Target, an MPN domain-containing protein from bacteria: MIRIPKTIYQGMLDHAKKESPLECCGILSGKEKTVEKAFQLKNTEESPVQYSMSPRDQLRIFEEMEKESMEMIAIYHSHPHTIPFPSETDVKLAFYPEISSVIISLKEEKNPVVKAFQIRKEAIYLEEIEVIL

Starting minibinder, 72 residues: SIKVEIVRNILKELLDSESPAEARAVFRKFKSTVHSFRLDPDAQRKVRYYIPIALDFMKQNGLIGPDARLDQ

Co-folded model of the target and the binder:
Amino acid sequence: MIRIPKTIYQGMLDHAKKESPLECCGILSGKEKTVEKAFQLKNTEESPVQYSMSPRDQLRIFEEMEKESMEMIAIYHSHPHTIPFPSETDVKLAFYPEISSVIISLKEEKNPVVKAFQIRKEAIYLEEIEVIL
Amino acid sequence: SIKVEIVRNILKELLDSESPAEARAVFRKFKSTVHSFRLDPDAQRKVRYYIPIALDFMKQNGLIGPDARLDQ
């Protein structure tokens, strides 16, 4: 279960809407599955169907997380046109088994859907999100 | 941690490399250094975040195959 502050949860939705029809991406950090900070990153693919994060942006974020004693909890990205479920590519690129994948679907623009998953050895497990104050 | 800082500095050197030959040499040092910490569980937990960054850099520059892993 991932606990996400309402402000961060809304920030991810706003980020996804701002970047649509391109995929957006970012990193959620905190402690013990409670998110404390979100890092919005540039999608270097500039694509509606895939995303990539630059190595330099990732390095900068990991240095900041270490200085603030935070851990990476999840990587989020958006599906502007598809359901909130990991694609075959998302499964193959899931490098961190302890890190959750958060997917924001804008397939229905007026009703965004956010889901979280753990991907382990190509198996997909639904994970609960609790929005906290 | 000194071990995490060592790996991070090698990664910075990799990202700043100016040729394929330099990148390959620095990447070999990265692999060797990560391997040298294999029996330290605390170091391994922290260093794991930097492994995919190095792999992505090498893949994006066509210096290793798209399916390459660090331990291969």

The site combines a hydrophobic patch of target Pro55, Leu59 and Phe62 with a loop bearing Phe95 and Tyr96, flanked by the charged Arg56, Glu63, Glu66 and Glu98. The binder meets it with its first and third helices. All structures and effects here come from computation, not from experiment. Each mutant is made from, and compared with, the best design so far, called the incumbent.

Does Arg48→Ile bring about stronger binding than that of the starting design? No; predicted binding is about the same. In helix 3, arginine forms a salt bridge with target Glu98, whereas isoleucine only grazes Phe95 and Tyr96. The bridge appears dispensable, but the start remains the incumbent.

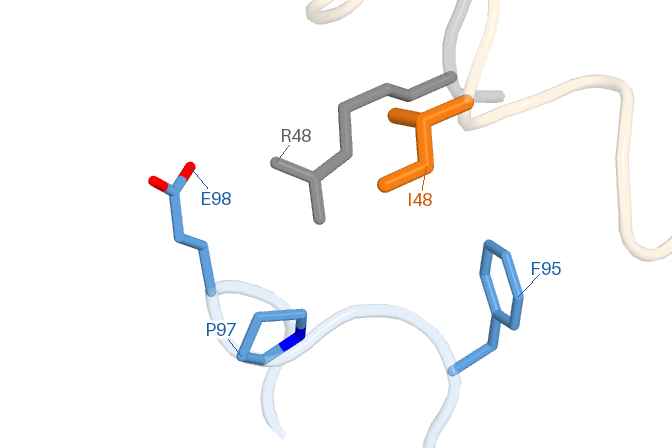
Arg48→Ile, with the old side chain in gray, the new in orange, and target Phe95, Pro97 and Glu98 in blue. The close-ups each come from a single predicted structure, whose polar contacts are dashed; the text goes by what most predictions agree on, which may be fewer bonds.

Is binding increased, decreased or unchanged by Tyr50→Ile? Essentially unchanged, as modelled. This helix 3 tyrosine lies against target Leu59 and Phe62. Isoleucine retains only Phe62, which binder Ile53 stops touching, yet a smaller hydrophobic side chain seems sufficient.

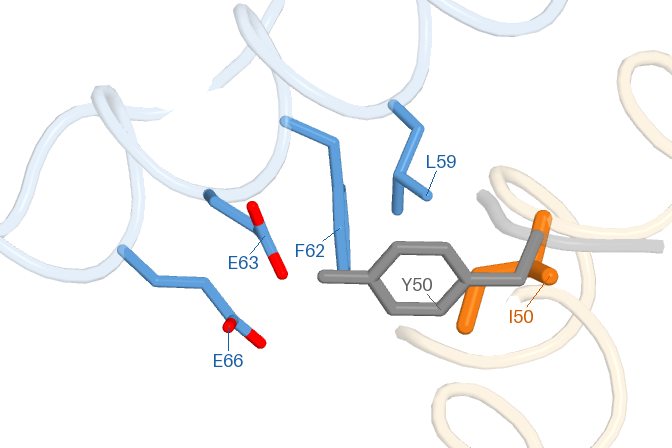
Tyr50→Ile beside target Leu59, Phe62, Glu63 and Glu66.

Might Tyr50→Arg make this a weaker binder? Yes, it is predicted to be weaker. Arginine trades the packing against target Leu59 and Phe62 for a salt bridge with Glu66, and binder Arg8 and Tyr49 also lose some packing. Since isoleucine is tolerated, the position probably needs hydrophobic contact with Phe62.

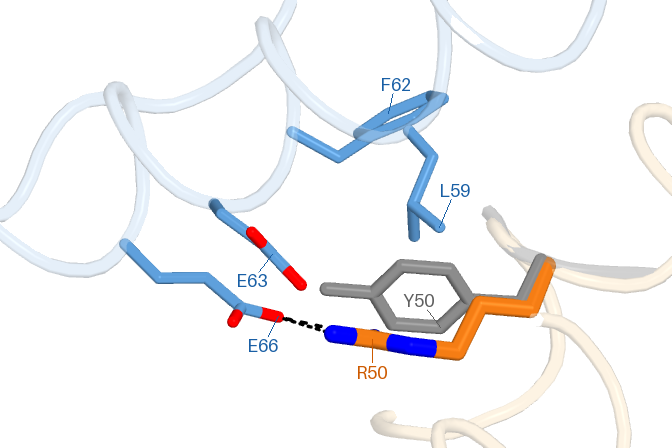
Tyr50→Arg with target Leu59, Phe62, Glu63 and Glu66.

Does Leu15→Arg give stronger binding than the incumbent's? No, computed binding weakens. Leucine, in helix 1, nestles against target Pro55 and Arg56. Arginine keeps the backbone hydrogen bond to Arg56 but leaves Pro55 and brings like charges together, while binder Asp16 loses its bridge to Arg56. Lost packing and repulsion may both contribute.

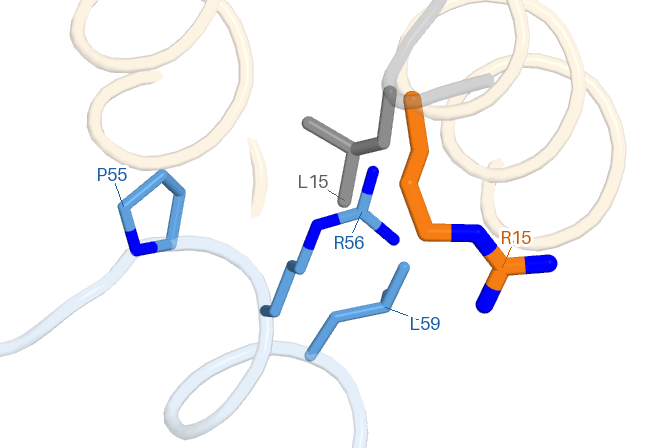
Leu15→Arg near target Pro55, Arg56 and Leu59.

How would you classify binding after Arg48→Lys: increased, decreased or unchanged? Unchanged, by prediction. Lysine preserves both the positive charge and the salt bridge with target Glu98.

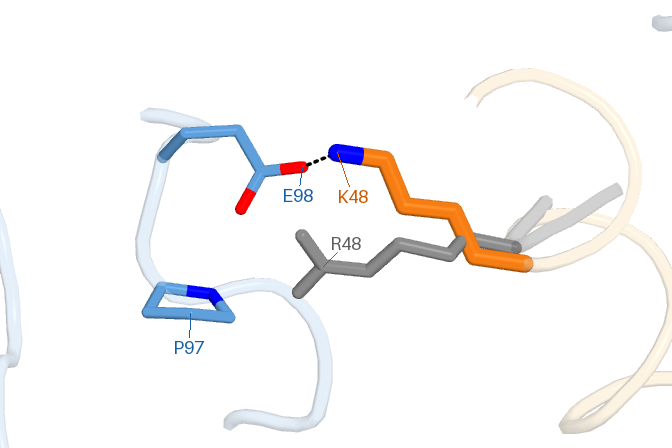
Arg48→Lys beside target Pro97 and Glu98.

Can you tell whether Asp16→Met weakens the binder? Yes, weaker binding is expected. The helix 1 aspartate pairs with target Arg56, while the uncharged methionine finds no lasting contact. This salt bridge therefore seems to matter.

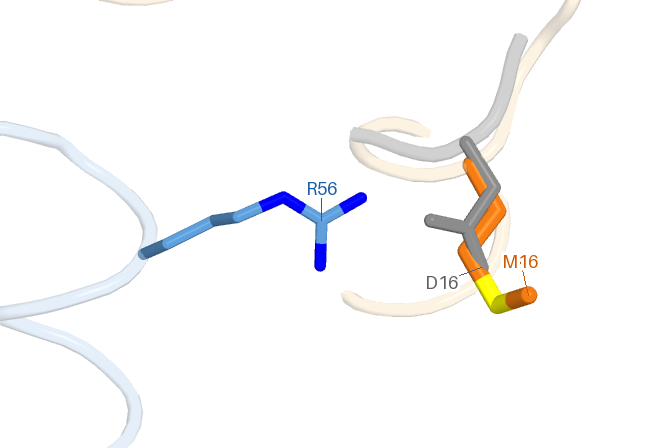
Asp16→Met with target Arg56.

Does Asp67→Tyr bring about stronger binding? Yes, stronger binding is predicted, and this mutant becomes the incumbent. The aspartate, in a binder loop, has no stable partner, but tyrosine rests on target Lys92 and Leu93, probably burying their nonpolar surfaces. Elsewhere, binder Ile53 gains contact with target Leu59, and binder Asp56 a hydrogen bond to target Gln58.

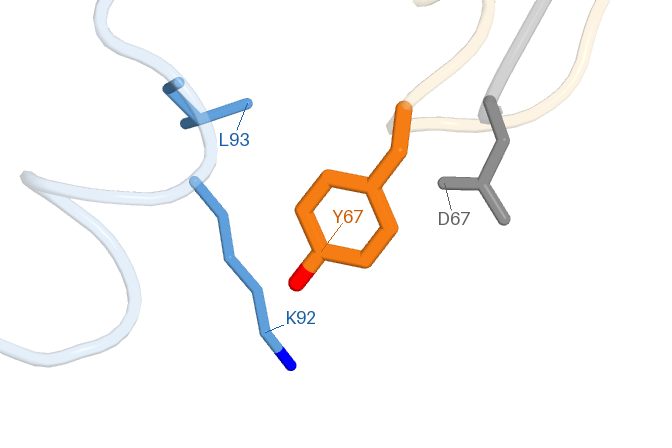
Asp67→Tyr near target Lys92 and Leu93.

Does Lys12→Arg increase binding, decrease it or leave it unchanged? Modelled binding stays level with that of the Tyr67 incumbent. This helix 1 position stops touching target Leu59 but keeps its salt bridge with Glu63, so either positive side chain appears to serve.

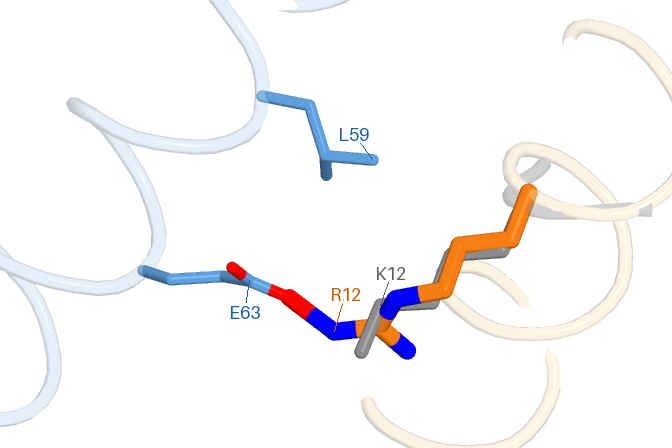
Lys12→Arg beside target Leu59 and Glu63.

Would Asp56→Pro make a weaker binder? Yes, by prediction. The hydrogen bond to target Gln58 disappears, as does packing by binder Arg8 and Lys12 against target Leu59, and by binder Tyr49 against target Phe62. Proline lacks a backbone amide hydrogen and may also distort helix 3.

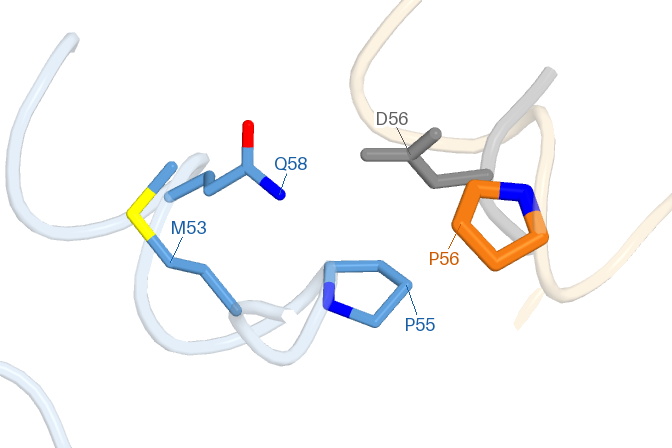
Asp56→Pro with target Met53, Pro55 and Gln58.

Does Tyr49→His strengthen binding? No; computed binding roughly matches the incumbent's. In helix 3, histidine gives up tyrosine's packing against target Tyr96 but retains the backbone hydrogen bond to it and the contact with Phe62. The smaller ring apparently does enough.

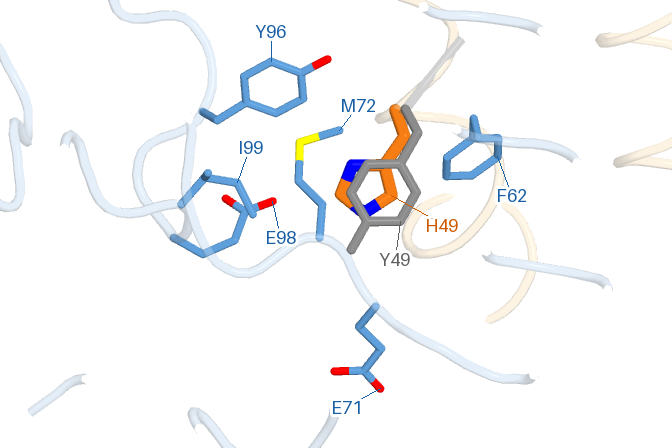
Tyr49→His among target Phe62, Met72, Tyr96 and Ile99.

Is binding higher, lower or unchanged with Tyr67→Phe? Unchanged, as predicted. Both rings cover target Lys92 and Leu93, suggesting that the ring matters more than the hydroxyl. Tyrosine stays.

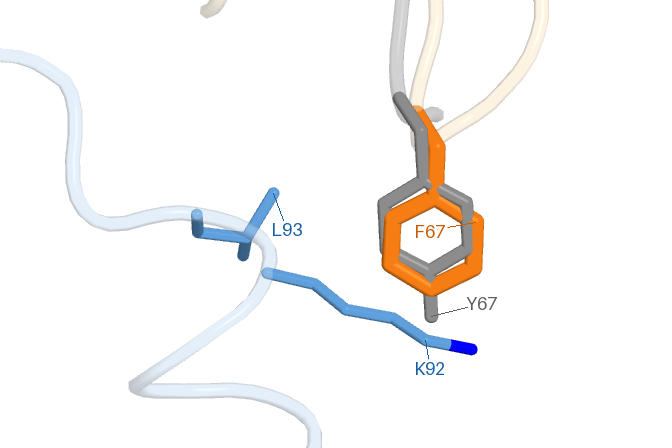
Tyr67→Phe beside target Lys92 and Leu93.

Might Leu15→Gln weaken the binder? Yes, predicted binding is far weaker. Glutamine keeps leucine's contacts with target Pro55 and Arg56 and even adds a hydrogen bond to the Pro55 backbone, so the contacts alone do not explain the drop. Burying a polar amide may be costly, which would fit the poor result with arginine too.

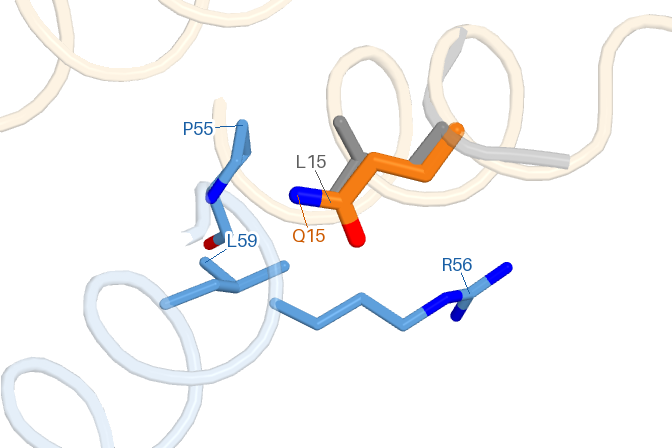
Leu15→Gln near target Pro55, Arg56 and Leu59.

Does Arg48→Val produce stronger binding than the incumbent's? No; the two are modelled as about equal. Like isoleucine, valine forgoes the bridge to target Glu98 and merely brushes Phe95 and Tyr96.

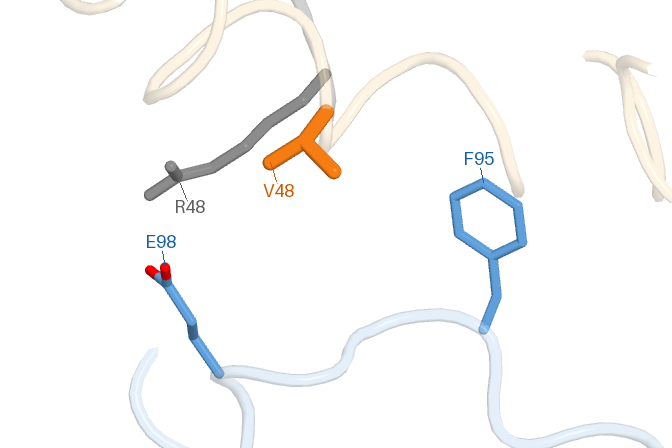
Arg48→Val with target Phe95 and Glu98.

How would you classify binding after Arg48→Asp: increased, decreased or unchanged? Increased, by prediction, so Asp48 joins Tyr67 in the incumbent. Aspartate loses the bridge to target Glu98 and scarcely reaches Phe95 and Tyr96, just like valine and isoleucine, so its own contacts do not explain the gain. A shift in fit may contribute: binder Lys46 and Tyr49 gain packing with target Phe62 and Ile99 respectively, although binder Arg8 and Ile53 lose some.

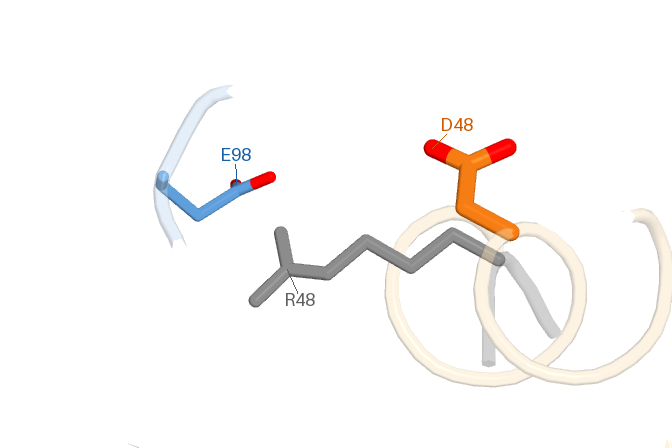
Arg48→Asp beside target Glu98.

Would Ile51→Val make this a weaker binder? Not weaker, just about equivalent in the prediction. Both side chains reach from helix 3 to target Phe95, so isoleucine's extra carbon seems unimportant. Binder Tyr49 loses touch with target Ile99 at no evident cost.

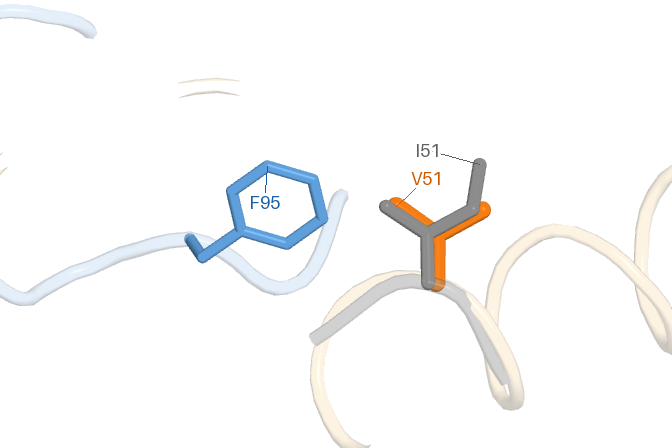
Ile51→Val near target Phe95.

Does Lys46→Ala bring about stronger binding? No, modelled binding weakens. Alanine still touches target Phe62 from helix 3 but cannot form lysine's salt bridge with Glu66. That loss is the likely cause, even though binder Arg8 gains a bridge to target Glu63.

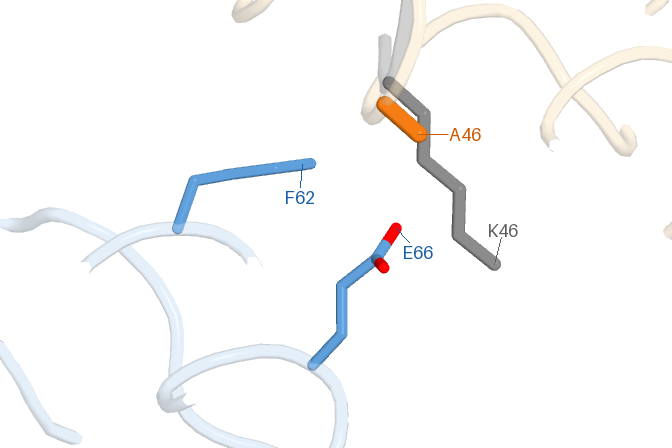
Lys46→Ala with target Phe62 and Glu66.

Is binding increased, decreased or unchanged by Pro52→Asn? Computed binding is increased, and Asn52 is carried forward. Both residues sit against target Phe95 and Tyr96, so the contacts offer no explanation. Removing a proline may let helix 3 settle more comfortably.

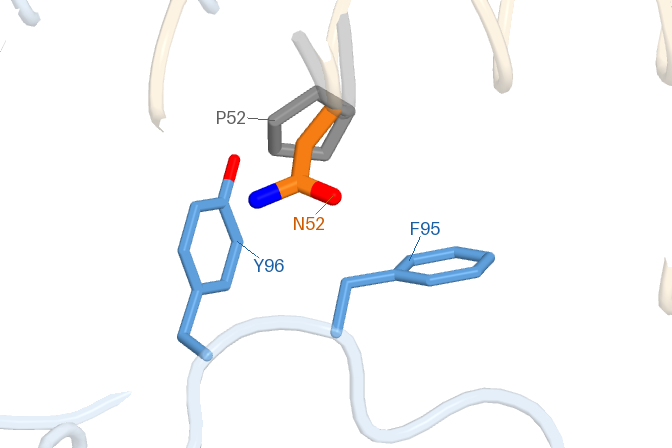
Pro52→Asn beside target Phe95 and Tyr96.

Can you tell whether Arg8→Asp makes a weaker binder? Yes, it is predicted to be weaker. In the incumbent this helix 1 arginine only skims target Glu63, but aspartate places a negative charge near that glutamate and probably repels it.

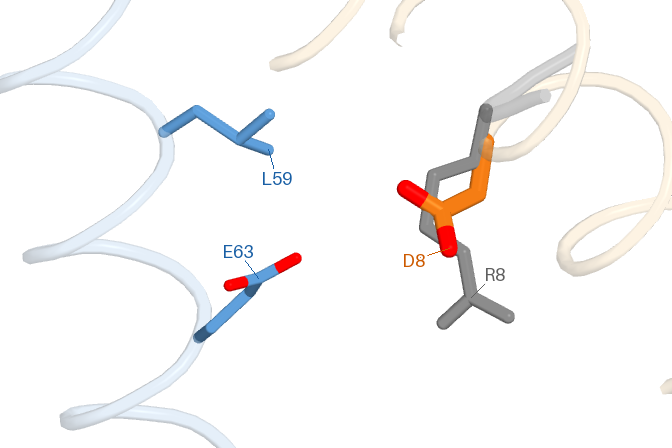
Arg8→Asp near target Leu59 and Glu63.

The best design overall carries Arg48→Asp/Pro52→Asn/Asp67→Tyr. Its interface is modelled with confidence, and its predicted binding is far better than that of the start.

Its sequence: SIKVEIVRNILKELLDSESPAEARAVFRKFKSTVHSFRLDPDAQRKVDYYINIALDFMKQNGLIGPYARLDQ

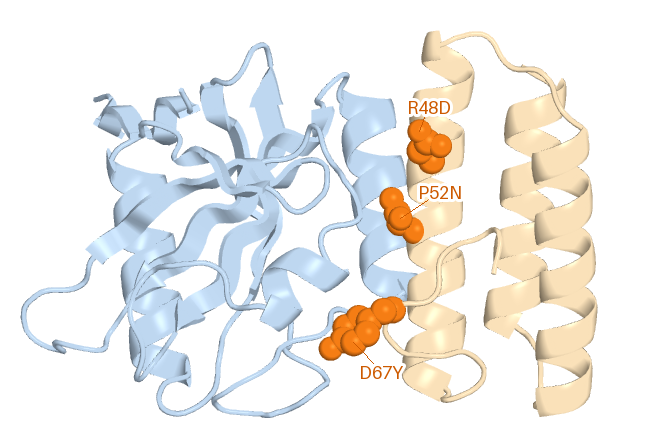
The final complex, with the target in pale blue, the binder in pale orange and the side chains of Arg48→Asp/Pro52→Asn/Asp67→Tyr as orange spheres.

Against this target, the predictions favor a hydrophobic center, with binder Leu11, Leu15, Tyr49, Tyr50, Ile53 and Phe57 covering the patch around target Pro55, Leu59 and Phe62. Leucine is the best of the residues tried at 15, while 49 tolerates histidine and 50 isoleucine. Around that center they favor complementary polar partners: binder Asp16 for target Arg56, Lys46 for Glu66, lysine or arginine at 12 for Glu63, and Asp56 for Gln58. They also favor an aromatic ring at binder position 67 against target Lys92 and Leu93 and, for less clear reasons, aspartate at binder position 48 and asparagine at 52.

The binder choices they disfavor are polar or charged residues at 15, arginine at 50, a negative charge at 8, proline at 52 or 56, and replacements that break the salt bridges at 16 or 46.